Changes to a minibinder against an Alcanivorax Nudix hydrolase domain protein

The target is a Nudix hydrolase domain-containing protein from Alcanivorax.

Target sequence: MTIFRSLLLLSVLLPSLQALADCPRVPGQEDDRRANAGCLIVRDQQVLLISHRWGGKLGVPGGTLEPGELAQCTAYRETLEESGVRVVVGERLQVMKNGFHLYRCHLQQPVDSGGPVDVPRSGLAEVSAIDWYPLSSLSKARWRFEYQFEQFLQVAAEAMQGGTAPDPDSASNGQPEK

Starting binder: QLTPEERAILKTKQGQEVLEIIRKDKKLGKKYLLTAEDKKKIFAFIAKFGEDAFANFTKNAYNALQ

Predicted starting complex, target first:
Amino acid sequence: MTIFRSLLLLSVLLPSLQALADCPRVPGQEDDRRANAGCLIVRDQQVLLISHRWGGKLGVPGGTLEPGELAQCTAYRETLEESGVRVVVGERLQVMKNGFHLYRCHLQQPVDSGGPVDVPRSGLAEVSAIDWYPLSSLSKARWRFEYQFEQFLQVAAEAMQGGTAPDPDSASNGQPEK
Amino acid sequence: QLTPEERAILKTKQGQEVLEIIRKDKKLGKKYLLTAEDKKKIFAFIAKFGEDAFANFTKNAYNALQ
């Protein structure tokens, strides 16, 4: 019993570890891509952006993958570290010109409506502000990587028309036939 | 642009170390990435002066540096 329990517990722990990505993902939208990645988070026709310290250039929360990390989990981890916001990571919306993977990300919990988000301690060195922006308030000159700005606007506008993440059952039923 | 308190911070080791990081960031712009050493100096500043002082001092120093 003890030896069998130890072997089975290791096996059970292994399937539990195998079944769990290191980050929350929308069921049915998991992928195994590895890349630098970030989150597009949409709320009330606004997107959550970080201002980079100290020039104040804007970008989505995101960053560089760790060794062995899935791109969806890079998006989750960097969003948590930079903005303090917990998300469930959905589908990839775009591979940006520099290879950055932009994912649709959904708030796990409500953030205070319409106001600035407090910069978490983990983000203090690199992030000066976190806020919600209507797309009309953005400009190429404000964007940290200016050559990506038009691509970002197009993706964000399309995502805003798509609304919130679909129900996993709805996503499964809505899978295209061709 | 610096307040009297912020000018006093400039006289400290922590203030000078963070000021040098700001100079590098402003000079190099988008190409400057904070190193682990830079972050260590920043958190030492925060430990000594607090988060509000860090935010205010660095914003005002960055703007003052042209």
């Amino acid at each position: 019993m003890t030896i069998f329990r130890s072997l089975l517990l290791l096996s059970v722990l292994l399937p539990s570890l195998q079944a769990l990505a290191d980050c929350p993902r929308v069921p049915g939208q998991e992928d195994d891509r590895r890349a630098n990645a970030g989150c597009l988070i949409v709320r009330d026709q606004q997107v959550l952006l970080i201002s980079h310290r100290w020039g104040g250039k804007l970008g989505v929360p995101g960053g560089t993958l760790e060794p062995g990390e899935l791109a969806q989990c890079t998006a989750y981890r960097e969003t948590l570290e930079e903005s303090g916001v917990r998300v469930v990571v959905g589908e990839r919306l775009q591979v940006m010109k520099n290879g950055f993977h932009l994912y649709r990300c959904h708030l796990q919990q409500p953030v205070d409506s319409g106001g600035p988000v407090d910069v978490p301690r983990s983000g203090l060195a690199e992030v000066s502000a976190i806020d919600w922006y209507p797309l009309s308030s953005l400009s190429k000159a404000r964007w940290r990587f200016e050559y990506q700005f038009e691509q970002f606007l197009q993706v964000a506008a399309e995502a805003m028309q798509g609304g919130t993440a679909p129900d996993p059952d709805s996503a499964s039923n809505g899978q295209p036939e061709k | 642009q610096l307040t009297p308190e912020e000018r006093a911070i400039l006289k400290t080791k922590q203030g000078q170390e963070v000021l040098e990081i700001i100079r590098k960031d402003k000079k190099l712009g988008k190409k400057y990435l904070l190193t682990a050493e830079d972050k260590k100096k920043i958190f030492a500043f925060i430990a000594k002066f607090g988060e509000d002082a860090f935010a205010n001092f660095t914003k005002n120093a960055y703007n003052a540096l042209q």

Every structure and binding effect described here is predicted by computation rather than measured.

1. Q: Is the I22W+L33K mutant predicted to bind more strongly than the starting binder?
A: No, it appears to bind more weakly, so the starting binder remains the working design. Binder Ile22, in helix 2, rests against target Trp54, while binder loop residue Leu33 only grazes target Arg144. The mutant cannot be placed reliably on the target, and neither change can be blamed alone.

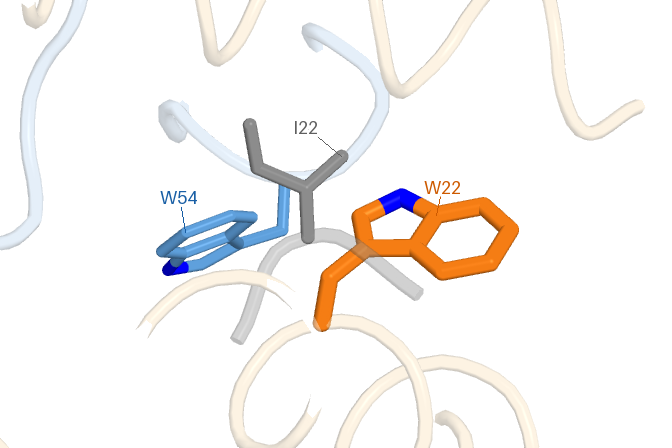
I22W beside target Trp54, with the old side chain gray, the new one orange and the target blue. In every panel, a dashed line is a polar contact in that particular model; the discussion ignores those that don't recur across predictions.

2. Q: Does F43Y leave predicted binding better or worse?
A: Better, and the change is kept. Binder Phe43, in helix 3, lies against target Ala125. Tyrosine keeps that contact, leans on target Arg121 and hydrogen-bonds to the backbone of Arg121 and Ser122. The added hydroxyl probably anchors the ring to exposed main chain on this target helix.

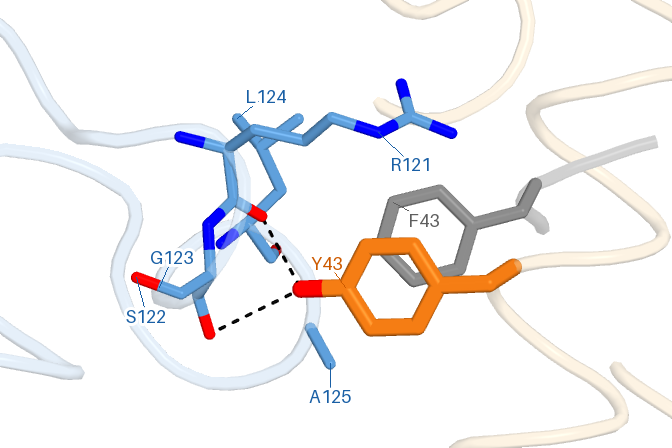
F43Y with target residues Arg121 through Ala125.

3. Q: What does I42K do to predicted binding?
A: It weakens it greatly and is dropped. Binder Ile42, in helix 3, touches target Ala125, whereas the lysine mutant has no dependable bound structure. A charged side chain is probably a poor partner for alanine's methyl group.

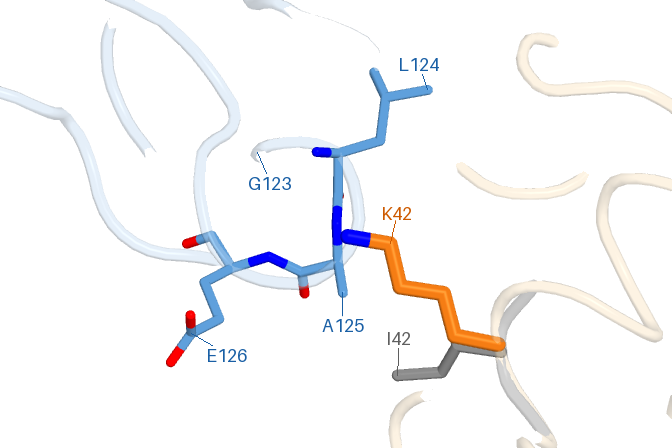
I42K laid onto the earlier design's pose, with target Gly123 through Glu126.

4. Q: Is the L34Y mutant predicted to bind more strongly?
A: No, it appears far weaker, and binder Leu34 stays. This loop residue sits against target Ala125 and Glu126. With tyrosine, the binder's placement becomes uncertain, perhaps because a rigid, hydroxyl-tipped ring fits the space poorly.

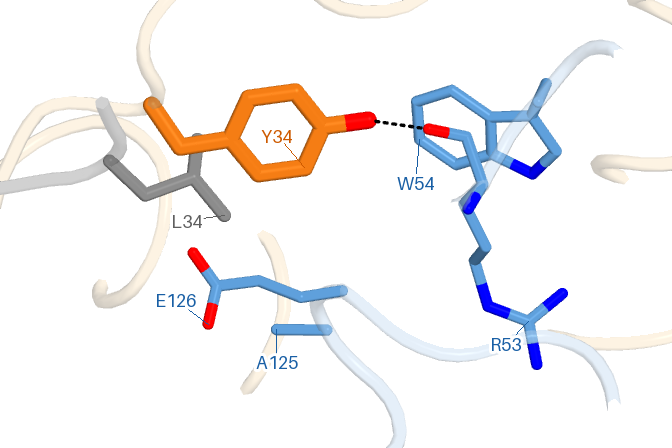
L34Y with target Arg53, Trp54, Ala125 and Glu126.

5. Q: Does Y43S leave predicted binding better or worse than the working design's?
A: Much worse, so binder Tyr43 stays. Its ring contacts target Arg121 and Ala125 while its hydroxyl reaches the target backbone. The serine mutant yields no trustworthy complex. Serine also has a hydroxyl, but presumably lacks the necessary reach and packing surface.

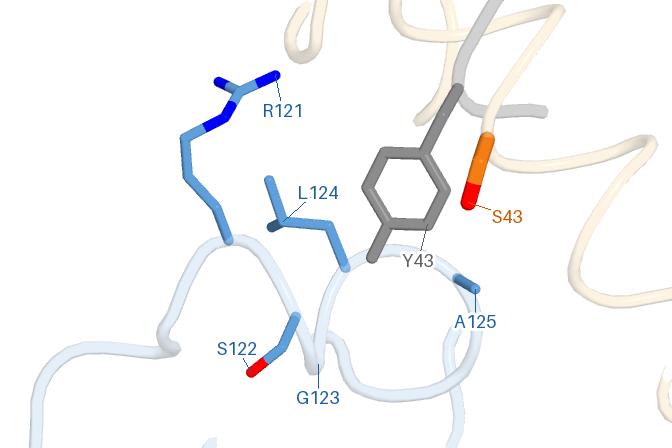
Y43S with target residues Arg121 through Ala125.

6. Q: What does I42V do to modelled binding?
A: It weakens it, and binder Ile42 is retained. Valine still touches target Ala125, but binder Lys39 stops resting against target Glu126. Since valine is only one carbon smaller, the fit here seems sensitive to size.

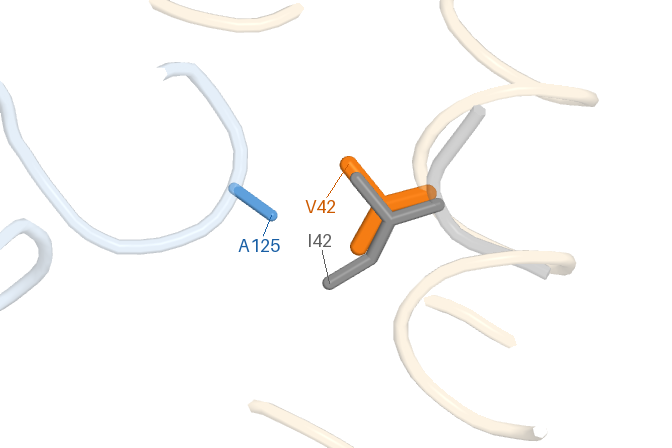
I42V beside target Ala125.

7. Q: Is the F54Q mutant expected to bind more strongly?
A: No, it is predicted to bind far more weakly and is set aside. Binder Phe54, in helix 4, lies against target Arg53 and Trp54, and with glutamine no reliable arrangement emerges. An aromatic ring probably suits the flat faces of arginine and tryptophan better than a flexible polar chain does.

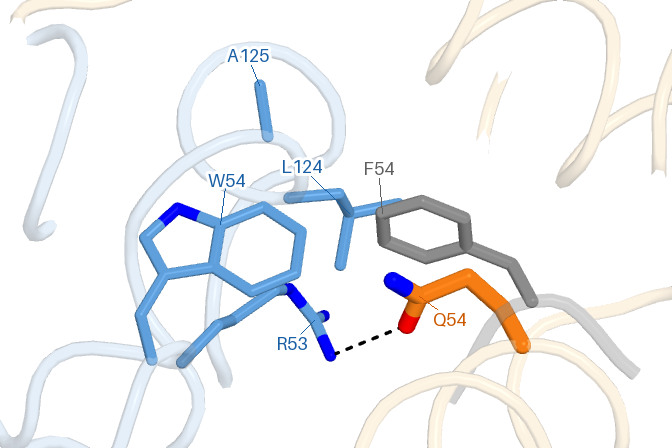
Binder change F54Q with target Arg53, Trp54, Leu124 and Ala125.

8. Q: Is computed binding better or worse with K30G?
A: Better, and the change joins the working design. Binder loop residue Lys30 contacts target Arg144 and Phe145 and hydrogen-bonds to the Arg144 backbone. Glycine gives up that packing and bonds to Arg144 through its own backbone. Its flexibility may let the loop settle more comfortably, or removing a positive charge near the arginine may help.

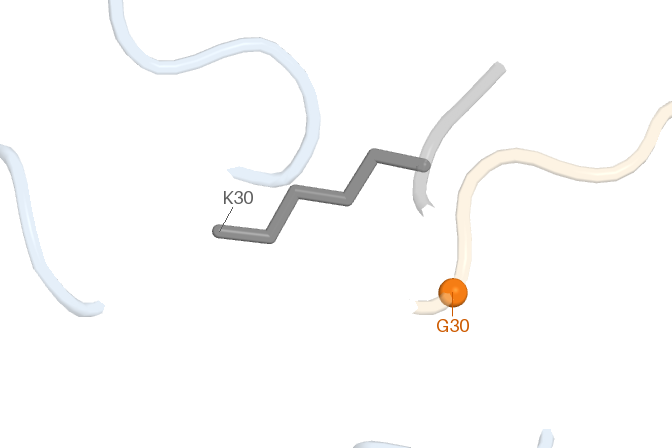
K30G with the old binder laid onto the new pose and no target residue close enough to draw.

9. Q: What does Y62H do to predicted binding?
A: Nothing notable; it holds steady, and binder Tyr62 stays. This helix 4 tyrosine touches target Trp54 and Gly55, while histidine touches only Trp54. The smaller ring seems sufficient, suggesting that the Gly55 contact adds little.

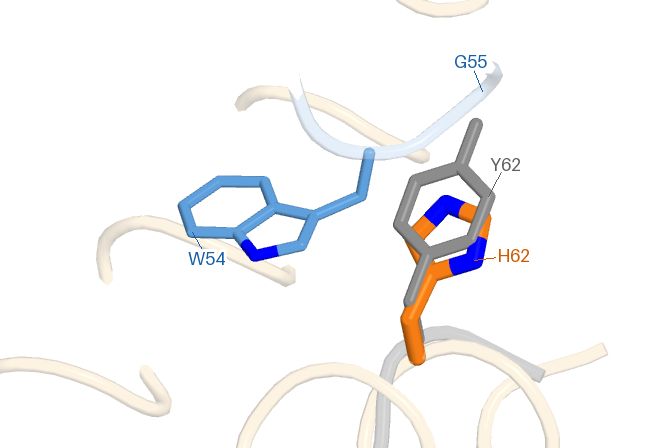
Y62H with target Trp54 and Gly55.

10. Q: Is the G30Y mutant predicted to bind more strongly?
A: No, it appears weaker, so binder Gly30 remains. Tyrosine gains contact with target Phe145, but glycine's backbone hydrogen bond to target Arg144 is lost. That bond, or the loop shape allowing it, seems worth more than side-chain packing.

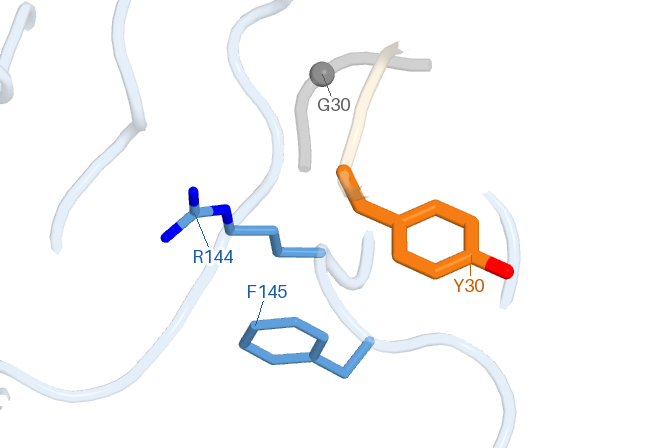
G30Y with target Arg144 and Phe145.

11. Q: Does L34M+F54Y leave predicted binding better or worse?
A: Better, and both changes are carried forward. Binder Met34 keeps leucine's contacts with target Ala125 and Glu126 and also reaches target Trp54. Binder Phe54 touches only target Arg53 at this stage; tyrosine adds target Trp54 and Ala125, with a hydrogen bond to the Ala125 backbone. Binder Tyr43 also gains a bond to that backbone, while binder Ile46 loses its packing against target Leu124. Both new residues seem to bridge the target's loop and helix, though their contributions cannot be separated.

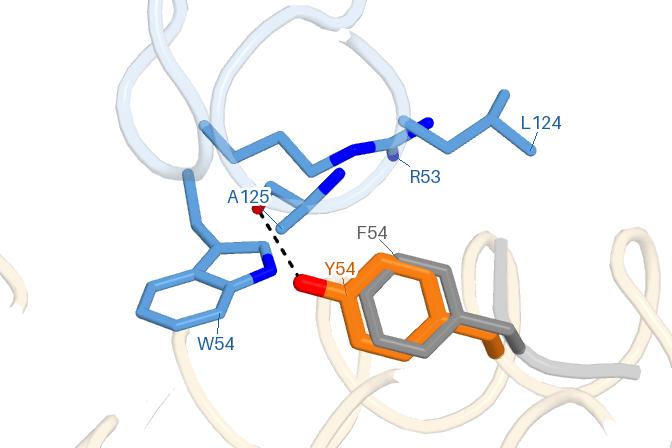
Binder change F54Y with target Arg53, Trp54, Leu124 and Ala125.

12. Q: What does Y54E do to modelled binding?
A: It weakens it, and binder Tyr54 stays. Glutamate forms a salt bridge with target Arg53, binder Thr58 gains a hydrogen bond to that arginine, and binder Lys39 meets target Ala125. However, the ring's packing disappears, as do the bonds from binder positions 54 and 43 to the Ala125 backbone. The new contacts apparently cannot repay those losses.

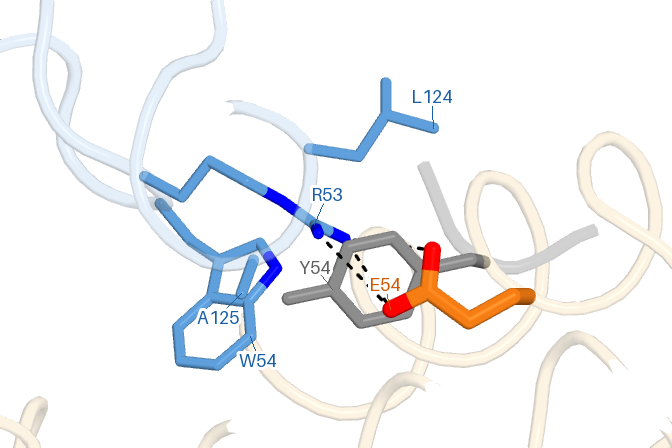
Binder change Y54E with target Arg53, Trp54, Leu124 and Ala125.

13. Q: Is the M34F mutant predicted to bind more strongly?
A: No, it appears weaker, and binder Met34 is retained. Phenylalanine still touches target Trp54 and Glu126 but loses Ala125. As with tyrosine earlier, a stiff ring probably follows this surface less well than a flexible chain.

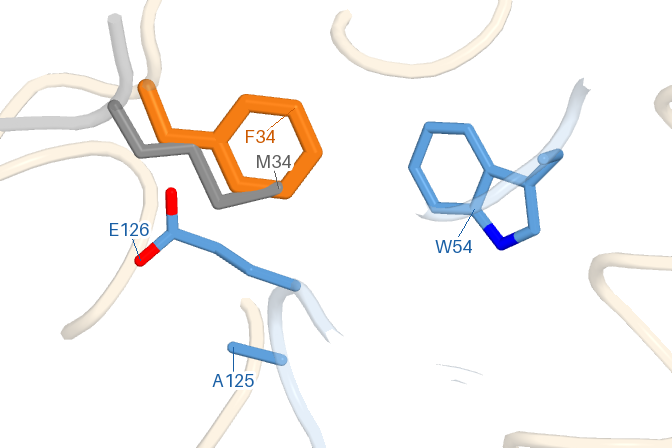
M34F with target Trp54, Ala125 and Glu126.

14. Q: Is computed binding better or worse with I42F?
A: Far worse, so binder Ile42 stays. Phenylalanine keeps target Ala125 and adds target Trp54, but other contacts give way: binder Ile21 leaves target Trp54, binder Met34 leaves target Ala125, and binder Lys39 stops packing against target Glu126. The larger ring probably crowds its neighbours out of place.

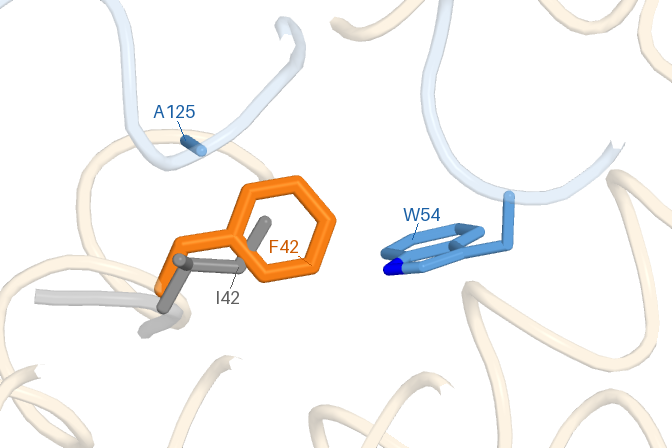
I42F with target Trp54 and Ala125.

15. Q: What does M34F+I46L do to predicted binding?
A: It weakens it, and neither change is kept. Binder Phe34 again misses target Ala125. In binder helix 3, Leu46 settles against target Leu124, which isoleucine only brushes, but binder Tyr43 loses its hydrogen bond to the Leu124 backbone. The outcome resembles that of M34F alone, so I46L offers no evident rescue.

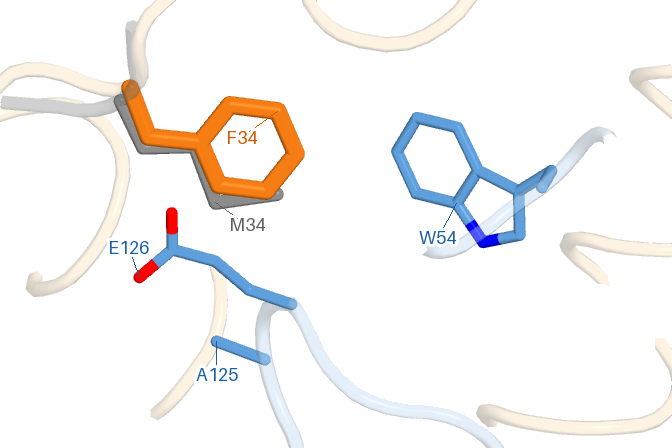
M34F in the M34F+I46L mutant, with target Trp54, Ala125 and Glu126.

16. Q: Is the M34F+Y43K mutant predicted to bind more strongly?
A: No, it appears far weaker and is discarded. Binder Phe34 lacks the target Ala125 contact, and binder Lys39 loses its packing against target Glu126. Binder Lys43 makes no lasting contact, forfeiting tyrosine's backbone bonds and its packing against target Leu124 and Ala125. The drop exceeds that of M34F alone, suggesting that Y43K does further harm.

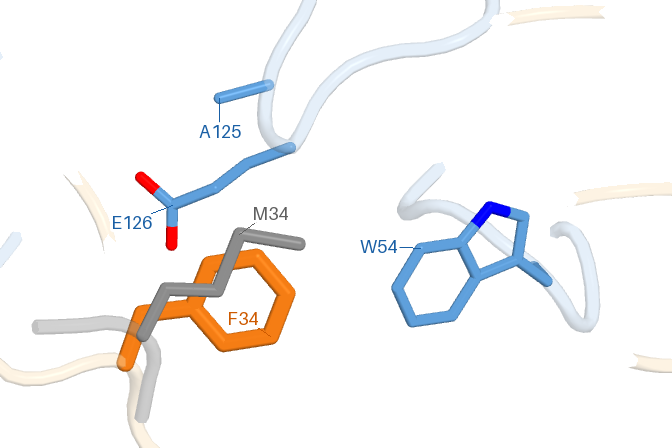
M34F in the M34F+Y43K mutant, with target Trp54, Ala125 and Glu126.

17. Q: Does L33D+Y43R leave predicted binding better or worse?
A: Much worse, and the working design stands. Binder Leu33 only skims target Thr64 and Arg144, and aspartate skims just Arg144. Binder Arg43 finds no stable partner where tyrosine grips the target helix. Losing Tyr43 is the likelier cause, although neither change is tested alone.

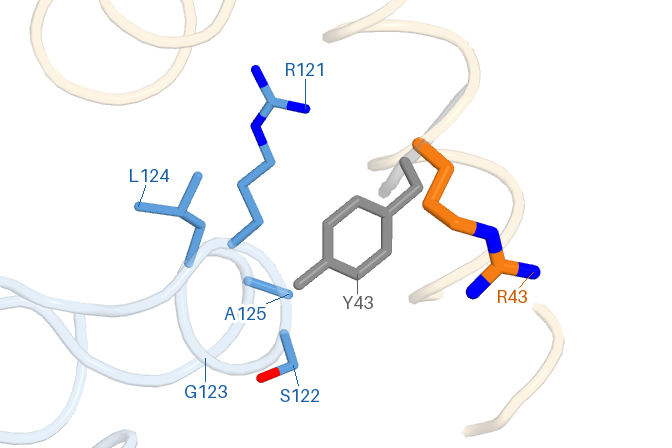
Y43R with target residues Arg121 through Ala125.

The best design overall carries K30G+L34M+F43Y+F54Y. It is predicted to bind far better than the starting binder, with a confidently modelled interface.

Final binder: QLTPEERAILKTKQGQEVLEIIRKDKKLGGKYLMTAEDKKKIYAFIAKFGEDAYANFTKNAYNALQ

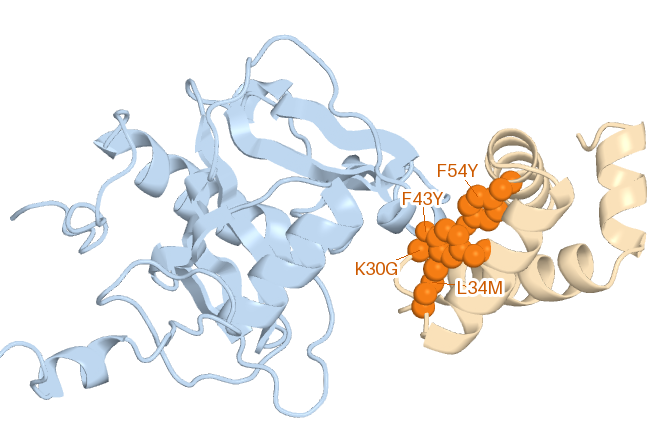
The final complex, with the target pale blue, the binder pale orange and side chains that differ from the start as orange spheres.

The predictions favor a binder that fits closely around target Trp54 and Ala125 and hydrogen-bonds to the target backbone between Arg121 and Ala125. Tyrosines at binder positions 43 and 54 suit this site, each offering a ring for packing and a hydroxyl for the backbone. Binder position 42 favors isoleucine, and position 34 a flexible nonpolar chain, with methionine doing best when paired with binder Tyr54. At binder position 30, glycine is favored, bonding through its backbone to target Arg144.

Around these positions, binder Ile21, Ile22, Asp25, Thr58 and Tyr62 surround target Trp54, with histidine a comparable option at 62. Binder Lys31 and Lys39 form salt bridges with target Glu146 and Glu126 respectively, though their worth is untested.

The predictions argue against rings at binder positions 30 and 34, smaller, bulkier or charged side chains at 42, and trading the rings at 43 and 54 for nonaromatic polar or charged residues, even where a salt bridge results.